# Fitting a nanobody to an acidic surface on a transcription elongation factor

An acidic protein surface is awkward to cover: its carboxylates are well hydrated, and a binder that displaces their water must offer something in return. This site, on a gammaproteobacterial transcription elongation factor, mixed glutamates and aspartates with nonpolar side chains and glycines along strands and loops.

Target sequence: MVDRLPNDQSRVYFGAWVTVEDEAGEEQCYRLVGADEFDLSKGYLSINSPLARALIGKYLDDEVSVNTPEGWKVYGITGIRYEELNADK

Starting nanobody: EVQLLESGGGEVQPGGSLRLSCAASGFTIRLRIVSWYRQAPGKQREWVSVIFRSGLTGYAESVKGRFTISRDNAKNTLYLQMSSLRAEDTAVYYCAKREHDGGERYTYWGQGTLVTVKP

Folding the sequences together gives this model.
């Protein structure tokens, strides 16, 4: 049993890879990591960021609204994945 | 079993209108993010529009102001109302739904419905 995996992998928790789709059809995939691991070039999004805060606790097909410098943006959650020993297909 | 069945395609003159339908079974449209895509001959499939669970919508820039996505939750059906059609809108139109199963992402596609806008 991989103890770092949440019991409810249908929800967004710390360590998840989350795929989101915005209102323009653009997809982005982020891994929710600690603030000390933040690195957007690798897709590592700080758990303290506005987007990560909005995503925590949400399910597949949920939507979140985040205030960005460009205004409010809506993101839909289109994928939630946790790394595990047998995540490979 | 998830199924998506598109209909409503046909031939129209430039400036004309069509309404496409996508009858869904095996899931509840109101509870999911569902989308329209299209594929012109010889081109890659491209995103057209999305409707989120809340009812908020998004559109590709090329169709914004001309196309409207909607749904009828009682009929479990997704719609695309197309207006001011142009030759470049000629394509096979697909409704689509994403899914996750066992850590993998899928896209469920319908069979498509052909829209031809005469030159």
């Amino acid at each position: 049993m991989v103890d770092r995996l949440p019991n409810d992998q249908s929800r967004v928790y710390f360590g998840a890879w989350v795929t989101v789709e915005d209102e323009a059809g653009e997809e982005q995939c982020y891994r929710l990591v600690g603030a000390d691991e933040f690195d957007l070039s690798k897709g590592y999004l700080s758990i303290n960021s506005p987007l990560a805060r909005a995503l925590i606790g949400k399910y597949l097909d949920d939507e979140v609204s985040v205030n960005t410098p460009e205004g409010w943006k809506v993101y839909g959650i289109t994928g939630i994945r946790y790394e595990e020993l047998n995540a490979d297909k | 079993e998830v199924q998506l069945l598109e209909s409503g395609g046909g031939e129209v003159q430039p400036g004309g209108s069509l309404r496409l339908s996508c009858a869904a079974s095996g899931f509840t449209i109101r509870l999911r993010i569902v989308s329209w895509y299209r594929q012109a001959p010889g081109k890659q499939r491209e995103w057209v529009s999305v409707i989120f669970r809340s009812g908020l919508t998004g559109y590709a820039e090329s169709v914004k102001g001309r196309f409207t996505i909607s749904r009828d939750n009682a009929k479990n059906t997704l719609y695309l109302q197309m207006s001011s059609l142009r030759a470049e809108d000629t394509a096979v139109y697909y409704c689509a739904k994403r899914e996750h199963d066992g850590g993998e992402r899928y896209t469920y596609w319908g069979q498509g419905t052909l829209v031809t806008v005469k030159p």

All structures and binding effects here were predicted by a model, and none is an experimental finding. Numbering is sequential along each chain, not an antibody scheme. Each round began from the parent sequence, the best design up to that point.

## 1. Position 100

Binder histidine 100, in CDR3, was changed to glutamine. It had rested against target Gly79 and Ile80, hydrogen bonding to the Ile80 backbone. Computed binding went up, and the change was kept. Glutamine made the same contacts, leaving the gain unexplained.

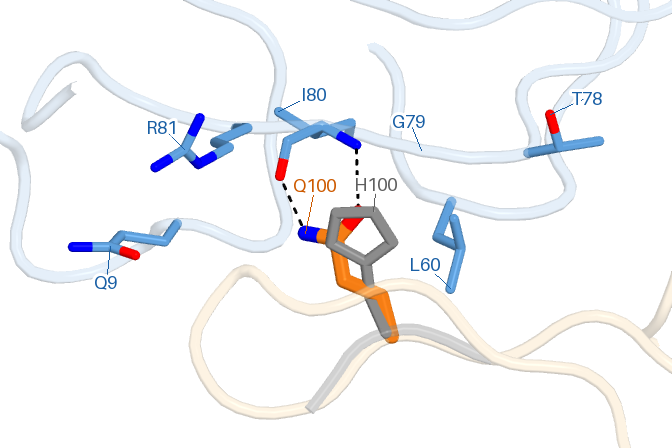
Histidine 100 (gray) to glutamine (orange), with target residues including Gly79 and Ile80 in blue. The close-ups each come from a single predicted structure, whose polar contacts are dashed; the description keeps to bonds found in a majority of the models.

## 2. Position 52

Binder phenylalanine 52, lying in CDR2 against target Glu23, Val74 and Gly76, was changed to leucine. The variant greatly underperformed in silico and was dropped. No reliable pose emerged; a flat ring may cover the strand at Gly76 better than a branched chain.

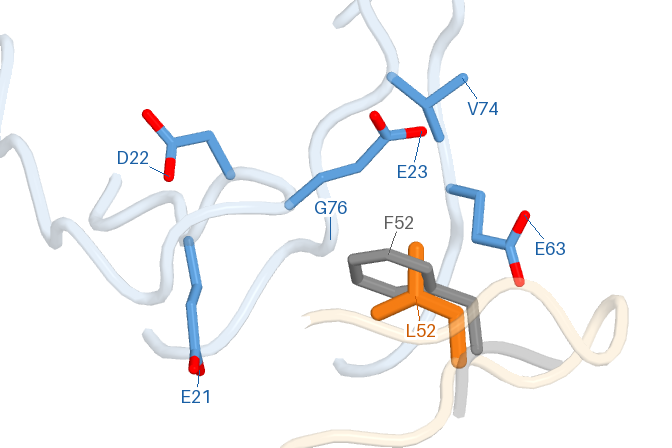
Phenylalanine 52 to leucine, near target Glu23, Val74 and Gly76.

## 3. Position 52

The same phenylalanine, over target Val74 and Gly76, was changed to arginine. This was predicted to be strongly deleterious, so Phe52 stayed. The binder's placement became uncertain, suggesting that positive charge could not replace the ring, even near target acids.

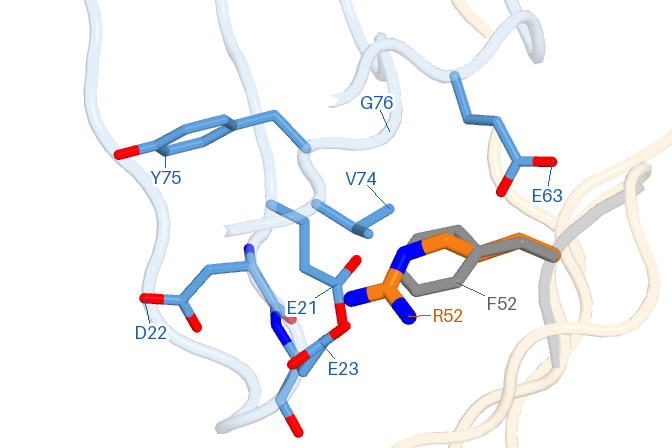
Phenylalanine 52 to arginine, overlaid on the parent's pose near target Val74 and Gly76.

## 4. Position 35

Binder serine 35, a CDR1 residue grazing target Glu21, was changed to asparagine. The change was predicted to be neutral and was not kept. Asparagine's contact was equally marginal, probably too slight to matter.

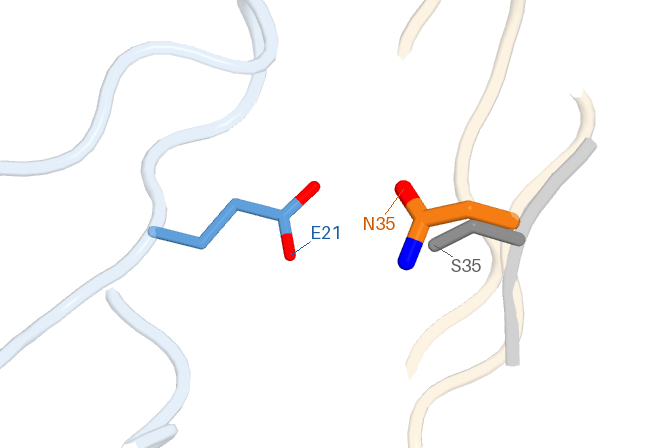
Serine 35 to asparagine, beside target Glu21.

## 5. Positions 33 and 105

Binder isoleucine 33 (CDR1) was changed to asparagine, and arginine 105 (CDR3) to tyrosine. Ile33 had touched target Asp61 and Gly76, with a backbone hydrogen bond to Asp61. Arg105 had contacted target Thr19 and Gly79, salt-bridged Glu27 and hydrogen bonded to Thr78. Computed binding fell sharply, and both changes were discarded. No dependable pose resulted, and their effects could not be separated.

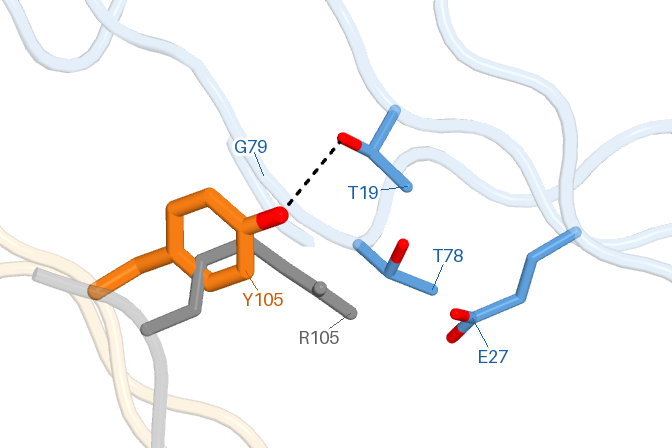
Arginine 105 to tyrosine, near target Thr19, Glu27, Thr78 and Gly79.

## 6. Position 33

Binder isoleucine 33, against target Asp61 and Gly76, was changed to histidine. It underperformed heavily in silico and was rejected. Histidine kept those contacts, reached target Thr78 and hydrogen bonded to Glu21. The added contacts may not have repaid the cost of burying a polar ring.

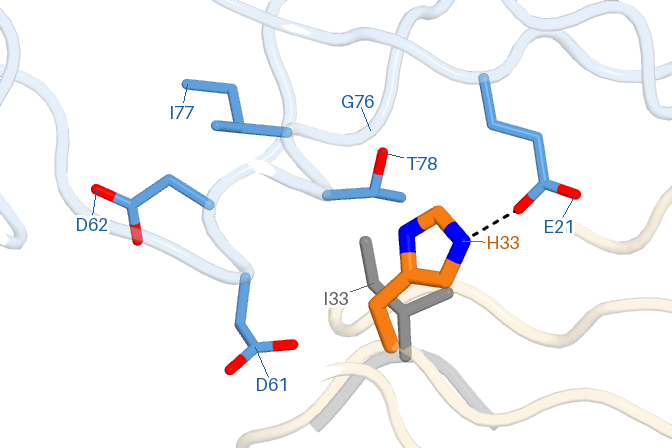
Isoleucine 33 to histidine, among target Glu21, Asp61, Gly76 and Thr78.

## 7. Position 58

Binder glycine 58, in CDR2 and just brushing target Glu23, was changed to histidine. Computed binding dropped steeply, so the parent sequence stood. Histidine lay against Glu23 and binder Phe52 reached target Glu63, but binder Trp47 lost its hydrogen bond to target Glu21, which may have contributed.

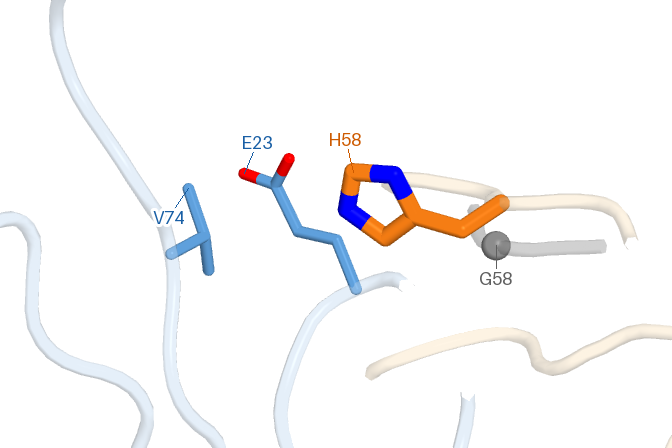
Glycine 58 to histidine, near target Glu23 and Val74.

## 8. Position 105

Binder arginine 105, which paired with target Glu27 and contacted Thr19, Thr78 and Gly79, was changed to asparagine. The variant outperformed the parent sequence in silico and replaced it. Of those contacts, asparagine retained only Gly79, but it added a hydrogen bond to the target's Ile80 backbone. Binder Gln100 left Gly79 and bonded to the backbone of target Gln9. These backbone bonds plausibly outweighed the lost salt bridge.

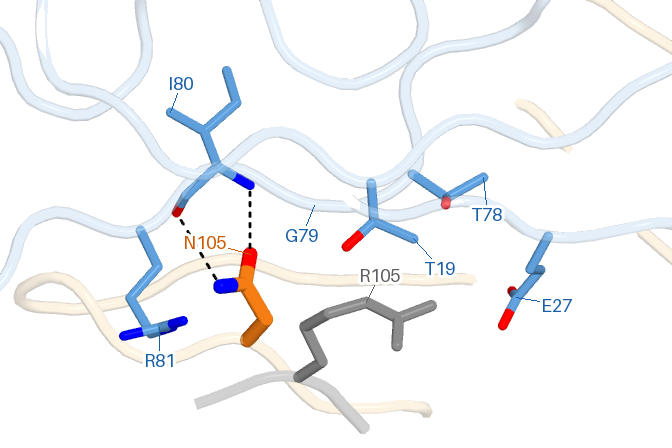
Arginine 105 to asparagine, near target Glu27, Gly79 and Ile80.

## 9. Position 33

Binder isoleucine 33, covering target Asp61 and Gly76, was changed to glycine. Predicted to be highly deleterious, the change was dropped. The complex could not be modelled with confidence; removing the side chain probably left a gap and loosened the loop.

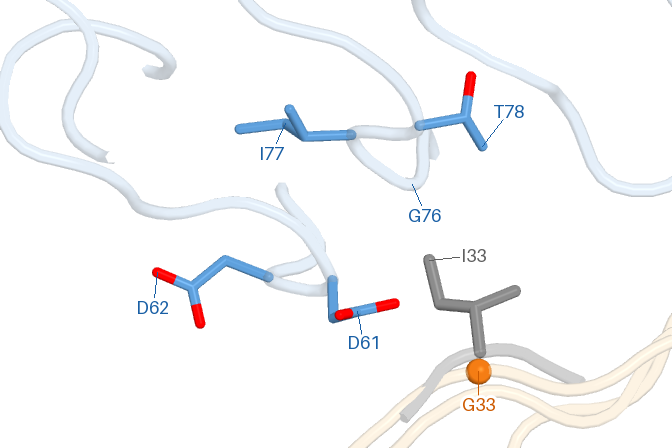
Isoleucine 33 to glycine, overlaid on the parent's pose near target Asp61 and Gly76.

## 10. Positions 33 and 100

Binder isoleucine 33, on target Asp61 and Gly76, was changed to threonine, and glutamine 100, bonded to the target's Gln9 and Ile80 backbones, back to histidine. Computed binding went far down, and neither was kept. The pose was unreliable. Earlier rounds made both changes suspect, although threonine was never tested alone.

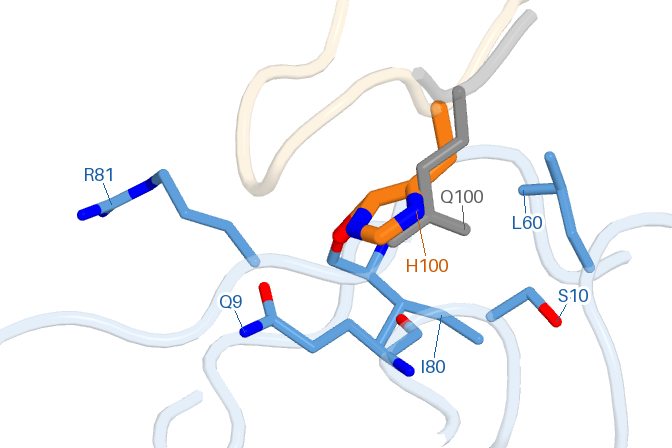
Glutamine 100 to histidine, near target Gln9 and Ile80.

## 11. Position 54

Binder serine 54, in CDR2, was changed to glycine. It had made side-chain and backbone hydrogen bonds to target Glu63. Computed binding was essentially unchanged, and serine stayed. Glycine preserved the backbone bond, suggesting that the hydroxyl added little.

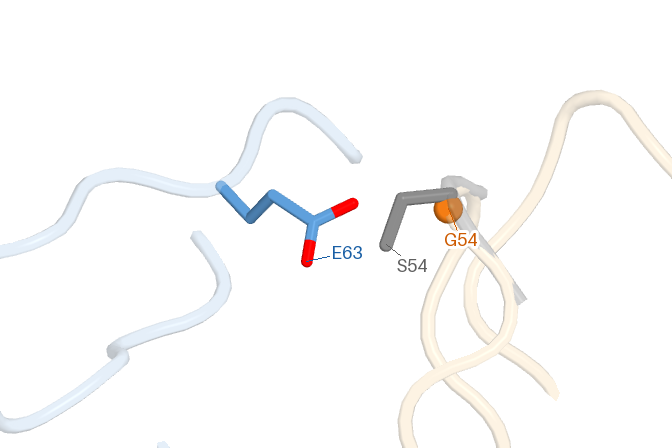
Serine 54 to glycine, beside target Glu63.

## 12. Positions 53 and 58

In the binder's CDR2, arginine 53 was changed to isoleucine and glycine 58 to phenylalanine. Arg53 had touched target Asp61 and salt-bridged Asp62, while Gly58 had skimmed target Glu23. The pair was predicted to be beneficial and was carried forward.

Ile53 stayed against Asp61 without the salt bridge, and Phe58 settled on Glu23. Binder Phe52 gained contact with target Tyr75, while binder Ser54 lost its backbone bond to target Glu63. Broader nonpolar packing may explain the gain, but neither change could be credited alone.

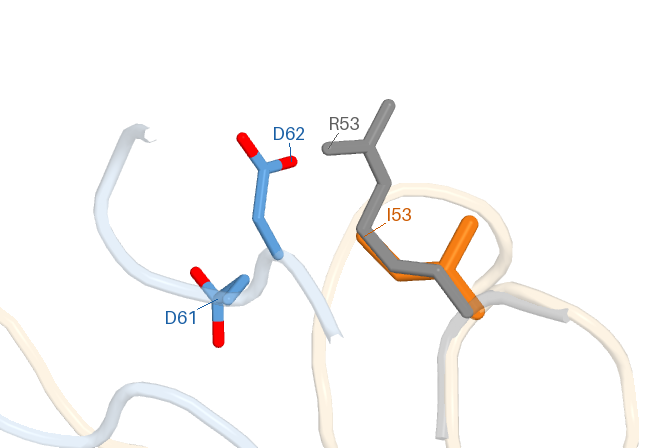
Arginine 53 to isoleucine, beside target Asp61 and Asp62.

## 13. Position 105

Binder asparagine 105, touching target Gly79 and bonded to the Ile80 backbone, was changed to methionine. Computed binding went down, so asparagine remained. Methionine still met Gly79 but lost the hydrogen bond, a likely cost even though binder Ser54 regained its backbone bond to target Glu63.

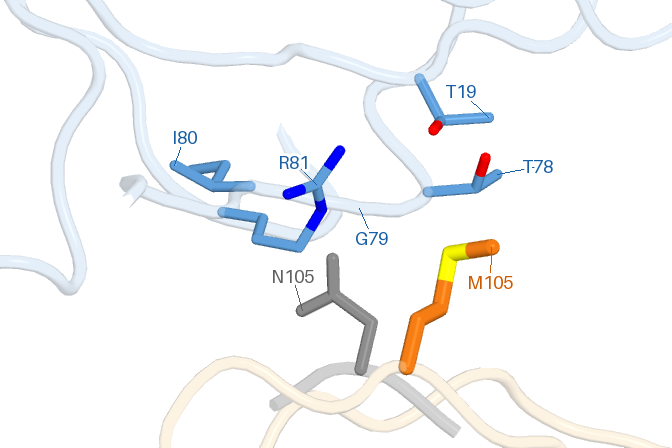
Asparagine 105 to methionine, near target Gly79 and Ile80.

## 14. Position 32

Binder arginine 32, in CDR1, was changed to leucine. It had lain against target Asp61 in a salt bridge. The variant underperformed by a wide margin in silico and was discarded. No convincing pose remained, possibly because leucine could not offset the aspartate's charge.

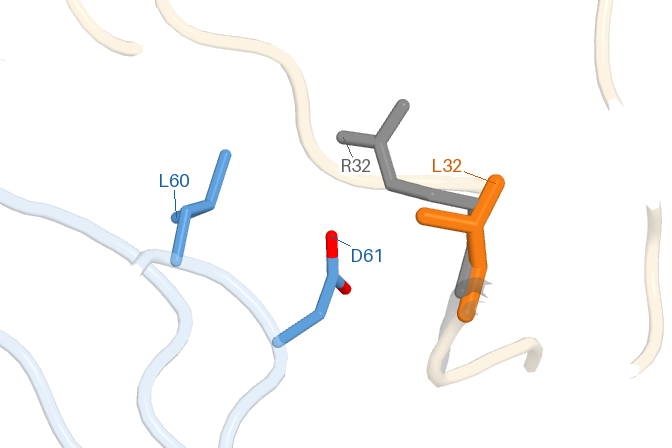
Arginine 32 to leucine, near target Leu60 and Asp61.

## 15. Positions 98 and 105

In the binder's CDR3, arginine 98 was changed to glutamine and asparagine 105 to serine. Arg98 had salt-bridged target Glu27 and leaned on Thr78; Asn105 had engaged target Gly79 and Ile80. The pair was predicted to be severely deleterious and was rejected. Placement was uncertain. Losing the charge partner of Glu27 was a plausible cause, but serine's shorter reach could also have mattered.

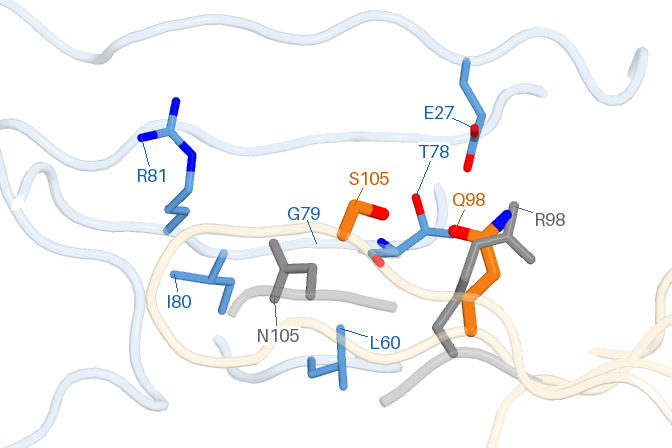
Arginine 98 to glutamine and asparagine 105 to serine, overlaid on the parent's pose near target Glu27, Thr78 and Ile80.

## 16. Positions 54 and 98

Binder serine 54, hydrogen bonded to target Glu63, was changed to arginine, and arginine 98, on target Glu27 and Thr78, to tyrosine. Computed binding fell greatly, and the parent sequence stood. Without a trustworthy pose, lost charge at 98 and added bulk at 54 both remained possible causes.

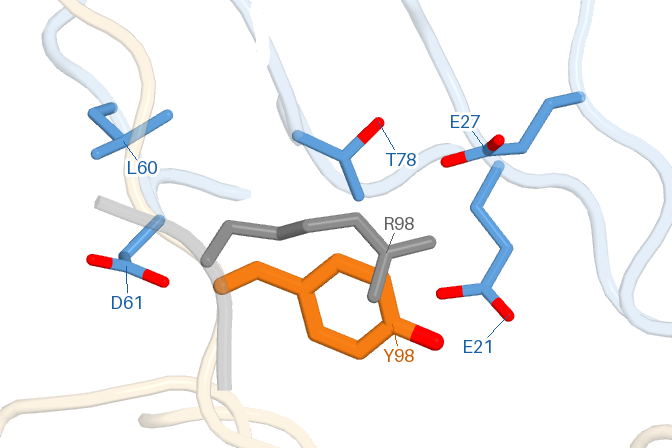
Arginine 98 to tyrosine, overlaid on the parent's pose near target Glu27 and Thr78.

## 17. Positions 54 and 103

Binder serine 54, bonded to target Glu63, was again changed to arginine, alongside glycine 103 to tyrosine. This CDR3 glycine had scarcely reached target Gln9, Ile80 and Arg81. The variant strongly underperformed in silico and was dropped. Its binding mode was unresolved; either larger side chain might have crowded the interface.

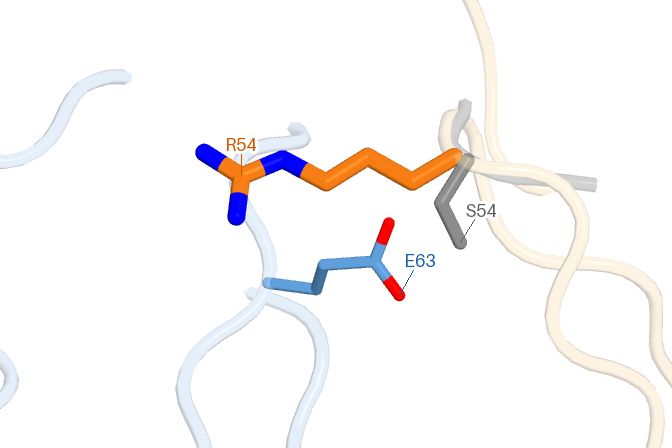
Serine 54 to arginine, beside target Glu63.

## What the predictions favored

The best design carried Ile53, Phe58, Gln100 and Asn105. It far outperformed the start in silico, with a confidently predicted interface.

Final sequence: EVQLLESGGGEVQPGGSLRLSCAASGFTIRLRIVSWYRQAPGKQREWVSVIFISGLTFYAESVKGRFTISRDNAKNTLYLQMSSLRAEDTAVYYCAKREQDGGENYTYWGQGTLVTVKP

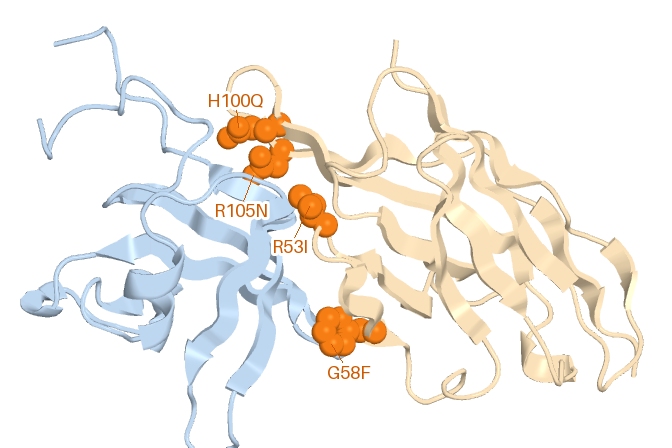
The final complex, with the target pale blue, the binder pale orange and side chains differing from the start as orange spheres.

The predictions favored nonpolar cover over target Gly76, supplied by binder Ile33 and the aromatic Phe52. They favored positive charge selectively: binder Arg32 at target Asp61 and, judging only from paired changes, binder Arg98 at target Glu27. At binder positions 100 and 105, they preferred neutral amides bonding to the target backbone around Ile80. Binder Ile53 and Phe58 were favored as a pair, while Trp47 and Leu56 made contacts but went untested.

The changes to avoid in the binder, by these predictions, were histidine or glycine at 33, leucine or arginine at 52, leucine at 32, histidine at 58 and, less severely, methionine at 105. Position 35 tolerated asparagine and position 54 tolerated glycine, whereas arginine at 54 appeared only in strongly disfavored pairs.